# Side-chain swaps in a minibinder against a bacterial peroxiredoxin

The target was a bacterial thioredoxin-dependent peroxiredoxin.

Target sequence: MLNETAPPFTLDATSGEKVVLSQLLGSFVVLIFYPANDTPTCNSQLAEMSLNTQEFLKLGAFIYGVNTASLAKSGEYCTRKRLNFPILHDNGGTVAKQYKAFTSWIGLNRRTVVVVDPQGRICFYEKGKPTAEKIIKCIESHHAAL

Starting binder: MSEKEEIKKLFEELREKAKKVKNTPESRREFGKLVLEKVYKFLAKILKEKGLEKKLEEEDEEFEDAIEYFAKKPPEERLELNEKNLEKLLA

Computed backbone of the complex, before any changes:
Amino acid sequence: MLNETAPPFTLDATSGEKVVLSQLLGSFVVLIFYPANDTPTCNSQLAEMSLNTQEFLKLGAFIYGVNTASLAKSGEYCTRKRLNFPILHDNGGTVAKQYKAFTSWIGLNRRTVVVVDPQGRICFYEKGKPTAEKIIKCIESHHAAL
Amino acid sequence: MSEKEEIKKLFEELREKAKKVKNTPESRREFGKLVLEKVYKFLAKILKEKGLEKKLEEEDEEFEDAIEYFAKKPPEERLELNEKNLEKLLA
Repeated sequence: MLNETAPPFTLDATSGEKVVLSQLLGSFVVLIFYPANDTPTCNSQLAEMSLNTQEFLKLGAFIYGVNTASLAKSGEYCTRKRLNFPILHDNGGTVAKQYKAFTSWIGLNRRTVVVVDPQGRICFYEKGKPTAEKIIKCIESHHAAL
Repeated sequence: MSEKEEIKKLFEELREKAKKVKNTPESRREFGKLVLEKVYKFLAKILKEKGLEKKLEEEDEEFEDAIEYFAKKPPEERLELNEKNLEKLLA
């Protein structure tokens, strides 16, 4: 999906806001598609991203987790894990499917990090658990090339 | 045998194995790994026979998170979900 136009979405967030991708353009948007709340790998990935929230903010980047869990369940998870960014409720994995981040027969998201640039194009697309540093370096490189 | 009948037979076998699963995280993880491997192998076989290898690439998955997620659920609940999703995917 690298260099493609990011699929549009409107999703409710654990922060209580409705998040519309087109309204975030002009900034970077980091989307963390993850399979489930409370797995060891998901806990580790989201904690690392949360520890780096201020650095992403300085780069003009929003961070969102994306999961099929309800807002109530994901909100409880955010509070308990002290996450510094919201989780989007992607009912049925509709948005995850558009980002090729959903495993249909399992019914869970495939762990995938996507960064959308200020113009609405995908500038980073990696399955797995890229480090916050790797994501930050991508955004920094994009700024330097402008 | 039709694909629906093959799916049913696969899941009948898995349900018999589910009866031996202990209510411990380790036993549920072991069963979860078995289910994921058998269903993926079956899916890969069917999609290749249909010439739909690209659709198989779209269904590629690392199993670790699925094993942990489904270990928190009764084995029969996960099998019902996996069977239904597989039938929908192959329809």

Every structure and binding effect described here was inferred by computation, and none was measured.

## N82L

With N82L, the binder was predicted to bind better than the starting design. In helix 5, the asparagine had only grazed target W105 and I106. Leucine settled against W105, and binder N85 gained a hydrogen bond to that residue's backbone. A nonpolar side chain probably suited the tryptophan ring better than an amide did. This candidate became the current lead.

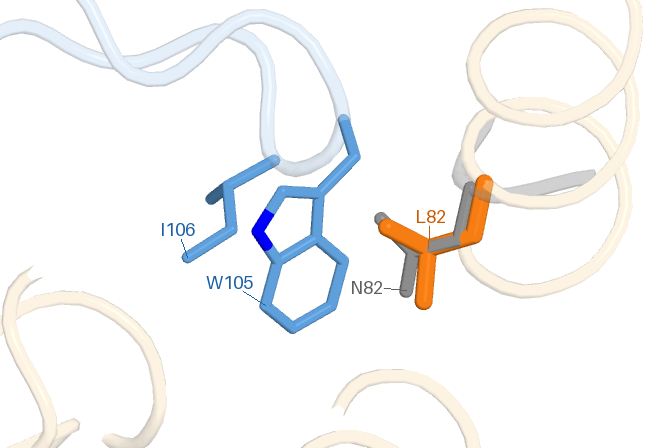
N82L beside target W105 and I106, with the old side chain in gray, the new one in orange and target residues in blue. The close-ups each come from a single predicted structure, whose polar contacts are dashed; the text follows the consensus of the predictions, so the two can differ.

## L36F, A66L and L81F

The candidate carrying L36F, A66L and L81F was computed to associate less readily than the current lead. In helix 2, binder F36 kept target W105 but lost I106. Binder L66, in helix 4, stayed on I106, and F81, in helix 5, reached target G107. Binder D65 traded its packing on target P35 for contacts with T41, while binder F70 left I106. The added bulk may have shifted the fit, and the swaps were dropped.

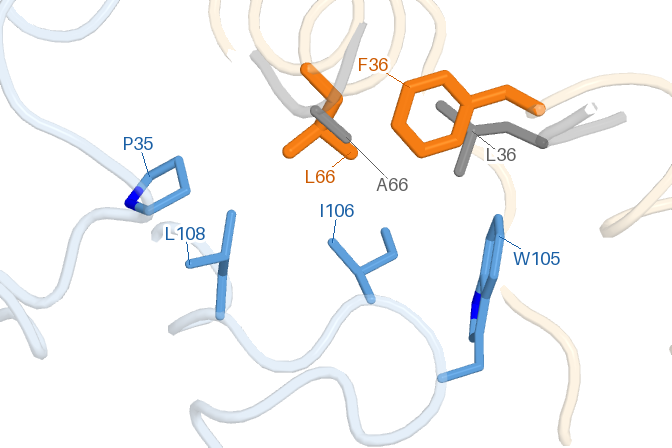
A66L and L36F with target P35, W105, I106 and L108.

## L43F, A66L and L82K

Following L43F, A66L and L82K, the target was predicted to be bound less well than by the current lead. Binder F43, in helix 2, remained on target W105, and binder L66 spread across W105, I106 and L108. Binder K82 left W105 for I106, hydrogen-bonding to its backbone. Meanwhile, binder D65 lost target T39, and binder N85 stopped resting on W105. These losses may have outweighed the gains, though no single swap could be blamed. None was kept.

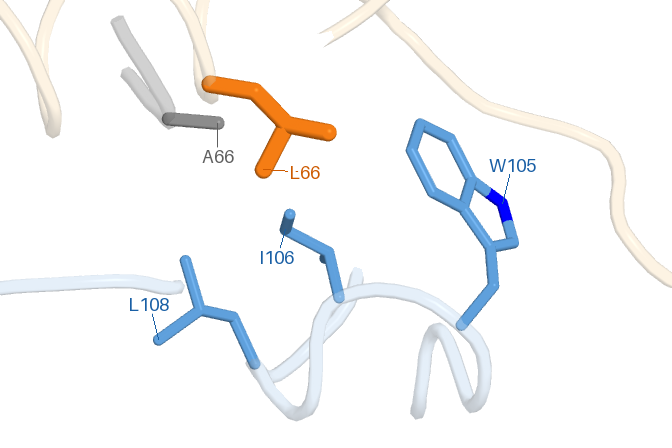
A66L with target W105, I106 and L108.

## D65N

When D65N went into the binder, predicted affinity fell. From helix 4, the aspartate had formed a salt bridge with target R111 and a hydrogen bond with T39. Asparagine still touched target P35, but it lost T39 and offered R111 only a hydrogen bond. Because the two side chains are nearly the same size, the missing negative charge was the likely cause. D65 stayed.

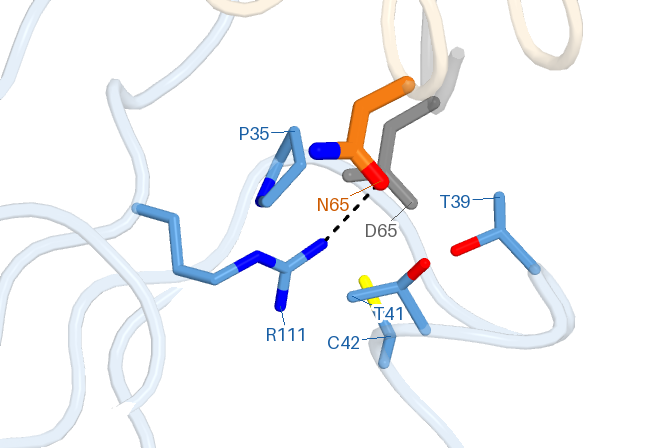
D65N among target P35, T39, T41, C42 and R111.

## E61D

E61D was expected to strengthen the complex. In the current lead, this loop glutamate had no lasting contact with the target. Aspartate hydrogen-bonded to target T103, formed a salt bridge with R110, and lay against both residues and I106. The shorter, less flexible side chain probably held the same charge in a more useful place. The swap joined N82L in the current lead.

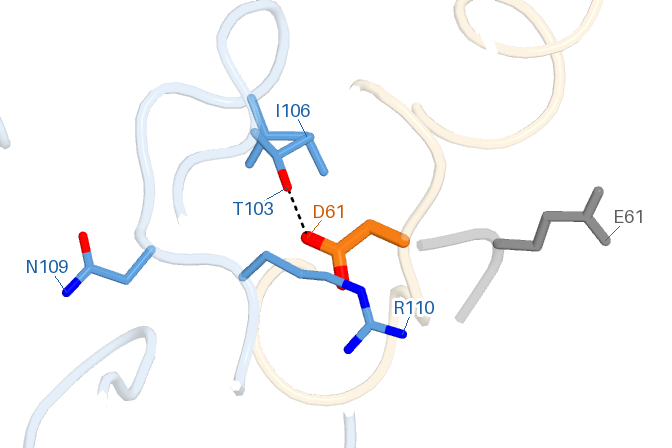
E61D with target T103, I106, N109 and R110.

## R29K, V39I and L86V

As for R29K, V39I and L86V, the binder ended up with weaker predicted binding. Binder position 29, in helix 2, made no steady contact either way. I39, in the same helix, still met target W105, while position 86, in helix 5, still only brushed it. Binder E59 lost its hydrogen bonds with W105, and binder D61 lost its bond to target T103, which may explain the decline. The current lead stood.

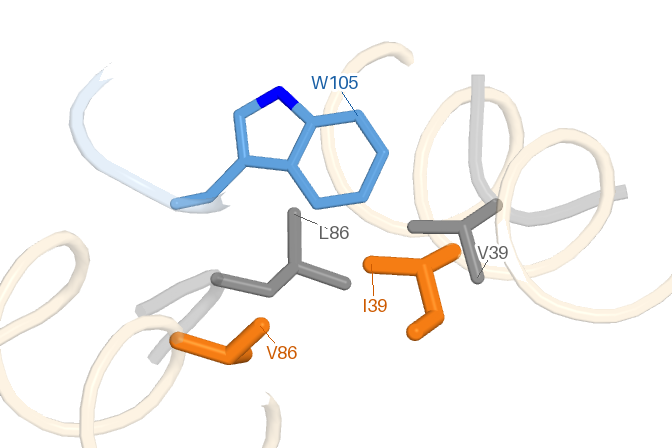
V39I and L86V around target W105.

## Y40F, K73I and A91Q

The variant with Y40F, K73I and A91Q was modelled as associating more readily than the current lead. Binder position 40, in helix 2, lay against target W105 with or without its hydroxyl group. Loop positions 73 and 91 had no stable target partner before or after. The contacts did not explain the gain, and no swap could be credited alone. All three were carried into the current lead.

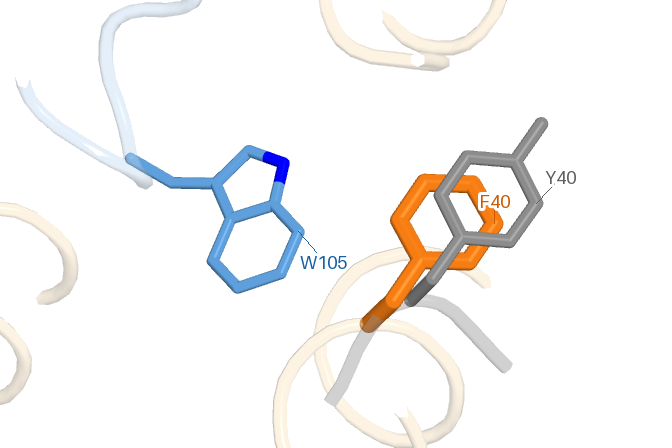
Y40F next to target W105.

## E62V

After E62V, the target was expected to be held less tightly. The binder's loop glutamate had made no regular contact, whereas valine reached target P35. However, binder E59, in helix 3, lost its hydrogen bonds and packing with target S104. A small nonpolar contact apparently could not make up for a disturbed polar network nearby, and the swap was set aside.

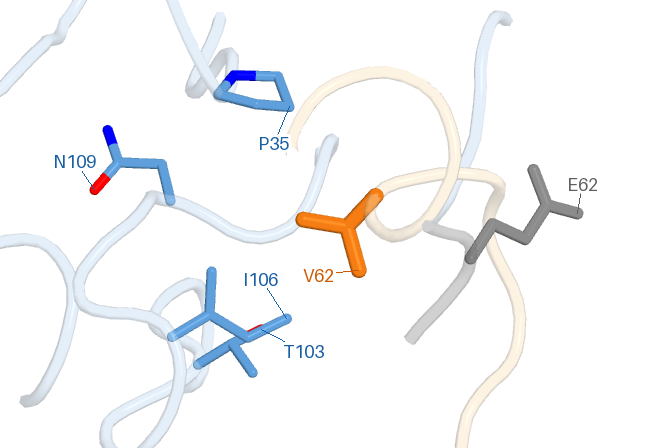
E62V with target P35, T103, I106 and N109, the old binder overlaid on the new pose.

## L43A, D60E and A66F

Putting L43A, D60E and A66F into the binder lowered its computed affinity. Binder A43 no longer reached target W105, and loop position 60 lost its backbone hydrogen bond to target R110. Binder F66 covered target P35, T103 and L108 as well as I106, and binder E62 gained a salt bridge with R110, but binder E59 again let go of target S104. Either the gap beside W105 or the bulky ring could have hurt. The swaps were discarded.

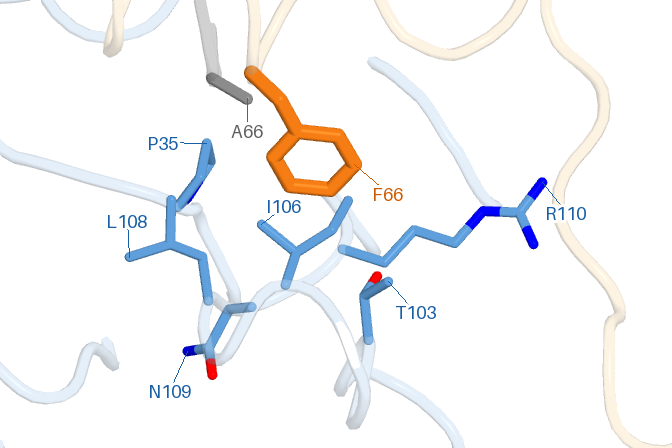
A66F among target P35, T103, I106, L108, N109 and R110.

## L36M, V39M and L82A

Together, L36M, V39M and L82A were expected to weaken the complex greatly. Both helix 2 methionines kept contact with target W105, and M36 added target I106. Alanine at binder position 82 reached neither residue, where leucine had by now been touching both, and binder E59 lost target S104. Losing the leucine was a plausible cause, given its earlier benefit, but the flexible methionines may have contributed. The current lead was retained.

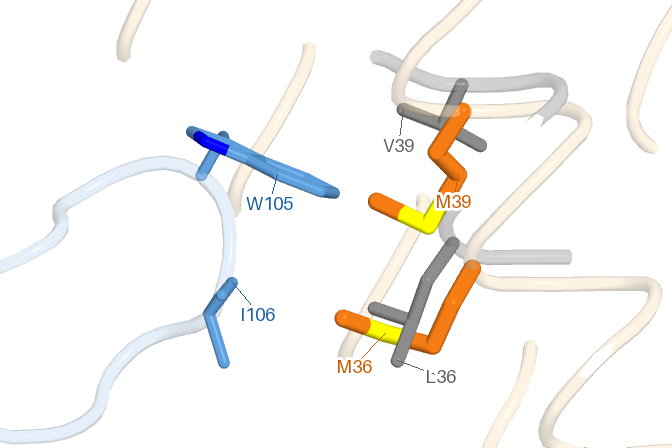
L36M and V39M with target W105 and I106.

## E59K, D65R and N85T

With E59K, D65R and N85T, predicted binding ended up far worse. The candidate could not be placed reliably on the target, so its new contacts were unknown. Previously, binder E59 had hydrogen-bonded to target S104 and W105, binder D65 had paired with target R111, and binder N85 had bonded to the W105 backbone. Reversing two negative charges near the target's arginines may have caused repulsion. None of the swaps went forward.

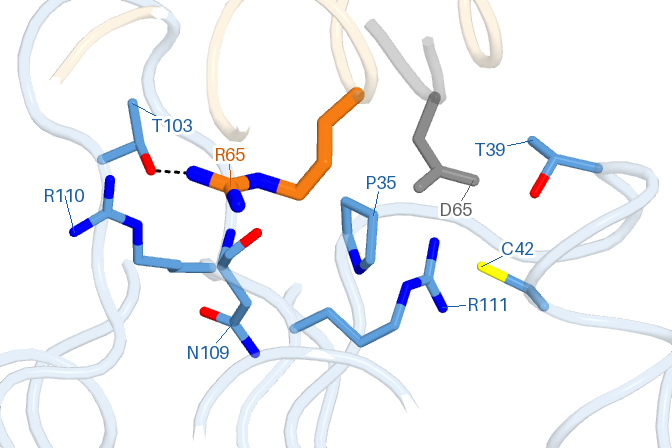
D65R with target P35, T39, C42, T103, N109, R110 and R111.

## F40Q, L43I and F70V

The candidate bearing F40Q, L43I and F70V was predicted to associate much less readily than the current lead. Binder Q40 and I43 still touched target W105. In helix 4, binder position 70 lost its faint contact with target I106, and binder F63 came away from both W105 and I106. Removing two aromatic rings and reshaping a leucine may have loosened the nonpolar pocket around the tryptophan. This candidate was dropped.

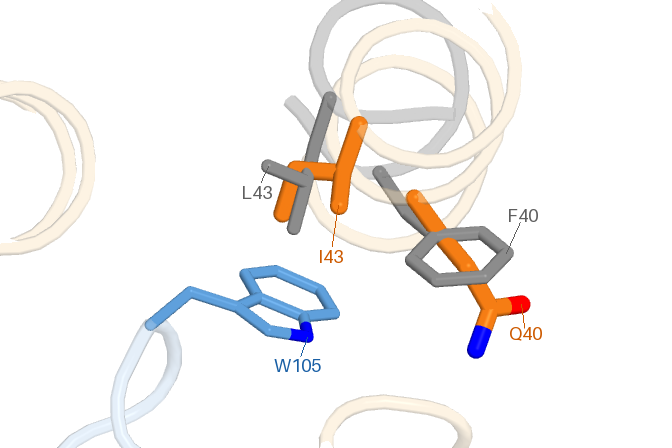
F40Q and L43I beside target W105.

## K38E

Following K38E, the target was predicted to be bound about as well as before. Neither lysine nor glutamate at this helix 2 position engaged the target consistently, which probably explains why a charge reversal was tolerated. Binder L82 lost its packing against target W105, with no evident cost in this case. The current lead kept K38.

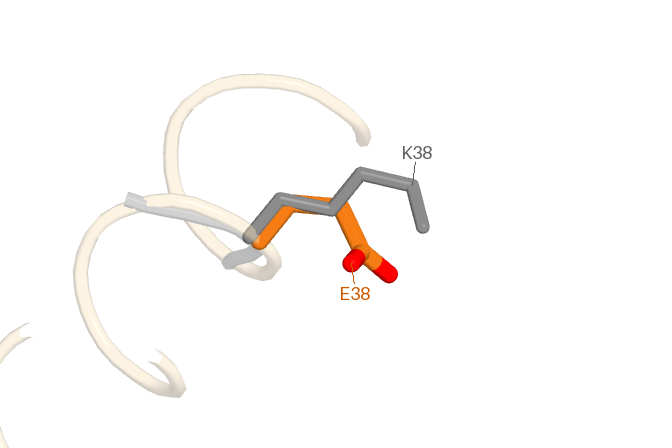
K38E, with no target residue near enough to be drawn.

## L86V

When L86V was introduced alone, modelled affinity fell. Neither side chain at this helix 5 position held a steady target contact. Even so, binder E59 lost its hydrogen bonds and packing with target W105, while the backbone of binder E57 gained a bond to target R110. The same W105 hydrogen bonds had vanished in the earlier candidate containing L86V, suggesting that the leucine supported the interface indirectly. L86 stayed.

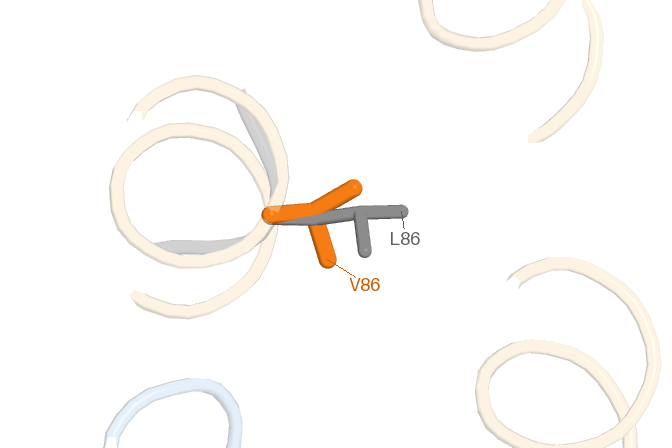
L86V, with no target residue within drawing range.

## E59W

E59W was expected to weaken the complex sharply. The helix 3 glutamate had hydrogen-bonded to target S104 and to the backbones of S104 and W105. Tryptophan lay against target W105 and I106 but made none of those bonds. Binder D61 also lost target T103, although binder E58 gained a salt bridge with target R110. Nonpolar bulk seemed a poor substitute for a carboxylate that could grip the target's backbone, and E59 was kept.

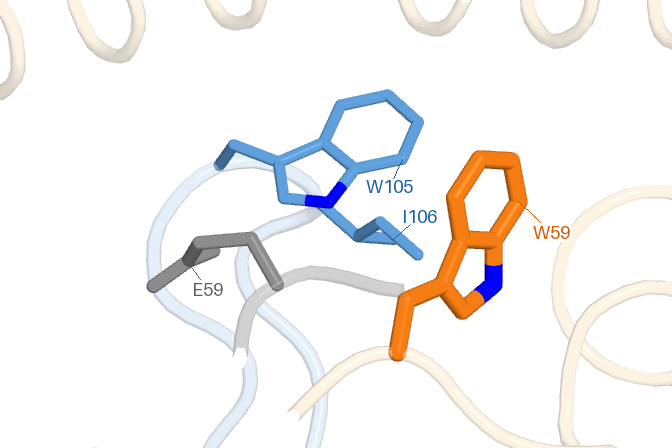
E59W with target W105 and I106, the old binder overlaid on the new pose.

## D60V

As for D60V, predicted binding ended up about where it had been. This binder loop residue had hydrogen-bonded to target R110 through its backbone, whereas valine only skimmed the arginine. Neither that bond nor the acidic side chain appeared essential, perhaps because binder D61 already paired with R110. With no clear gain, the swap was not adopted.

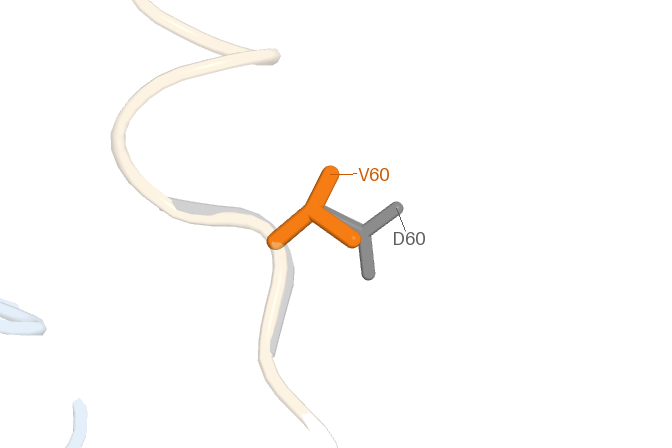
D60V, with no target residue close enough to appear.

## D61Y

The D61Y variant was computed to associate less readily than the current lead. Tyrosine in this binder loop leaned on target T103, W105 and I106, but it gave up the aspartate's hydrogen bond to T103 and salt bridge with R110. Binder F63 also lost W105 and I106. Alongside E61D, this suggested that the site preferred a short acid to either a longer acid or a large ring. D61 remained.

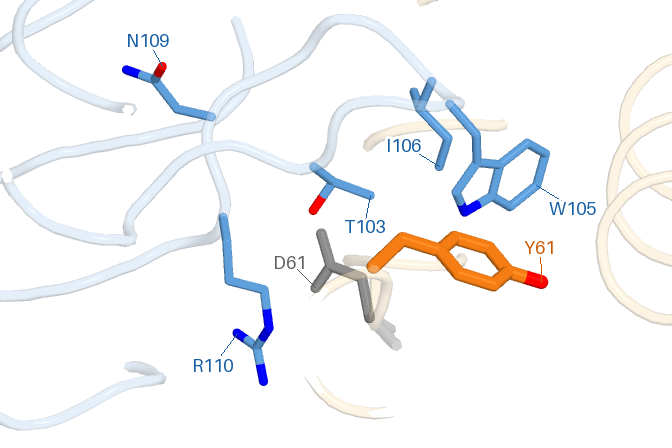
D61Y among target T103, W105, I106, N109 and R110.

## The final design

The best design was the candidate that added Y40F, K73I and A91Q to N82L and E61D. It was predicted to bind far better than the starting binder, and its interface was modelled with confidence.

Final binder: MSEKEEIKKLFEELREKAKKVKNTPESRREFGKLVLEKVFKFLAKILKEKGLEKKLEEEDDEFEDAIEYFAKIPPEERLELLEKNLEKLLQ

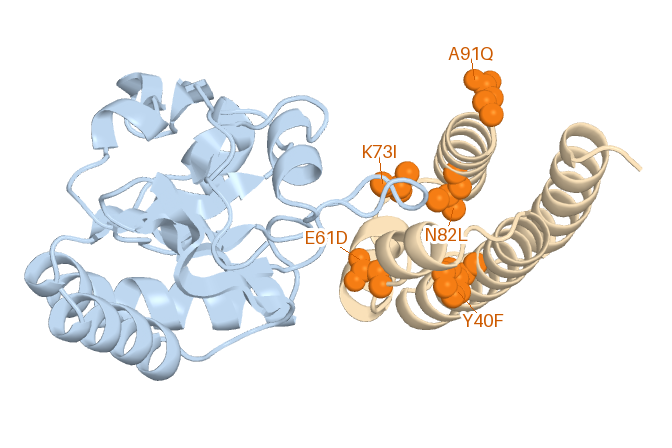
The whole final complex, with the target in pale blue, the binder in pale orange and side chains that differ from the start as orange spheres.

## What this target wants from a binder

The predictions favored a nonpolar pocket around target W105 and I106, built from binder L36, V39, F40, L43, F63, A66 and L82. Leucine at position 82 had the clearest support, since it helped when introduced alone. Binder N85 added a hydrogen bond to the W105 backbone.

Around that pocket, the predictions favored three well-placed acids on the binder: glutamate at 59 for target S104 and W105, aspartate at 61 for target T103 and R110, and aspartate at 65 for target T39 and R111. Binder E68, Y69 and K72 extended the interface but were never varied. Binder positions 38 and 60 each tolerated a very different side chain.

The predictions argued against neutralizing binder D65, replacing E59 or D61 with aromatic rings, and putting valine at 62 or 86. Candidates that enlarged A66 or trimmed the pocket's lining also fared worse, though always with other swaps present. Overall, the predictions favored preserving the pocket and its surrounding hydrogen bonds over adding new contacts at their expense.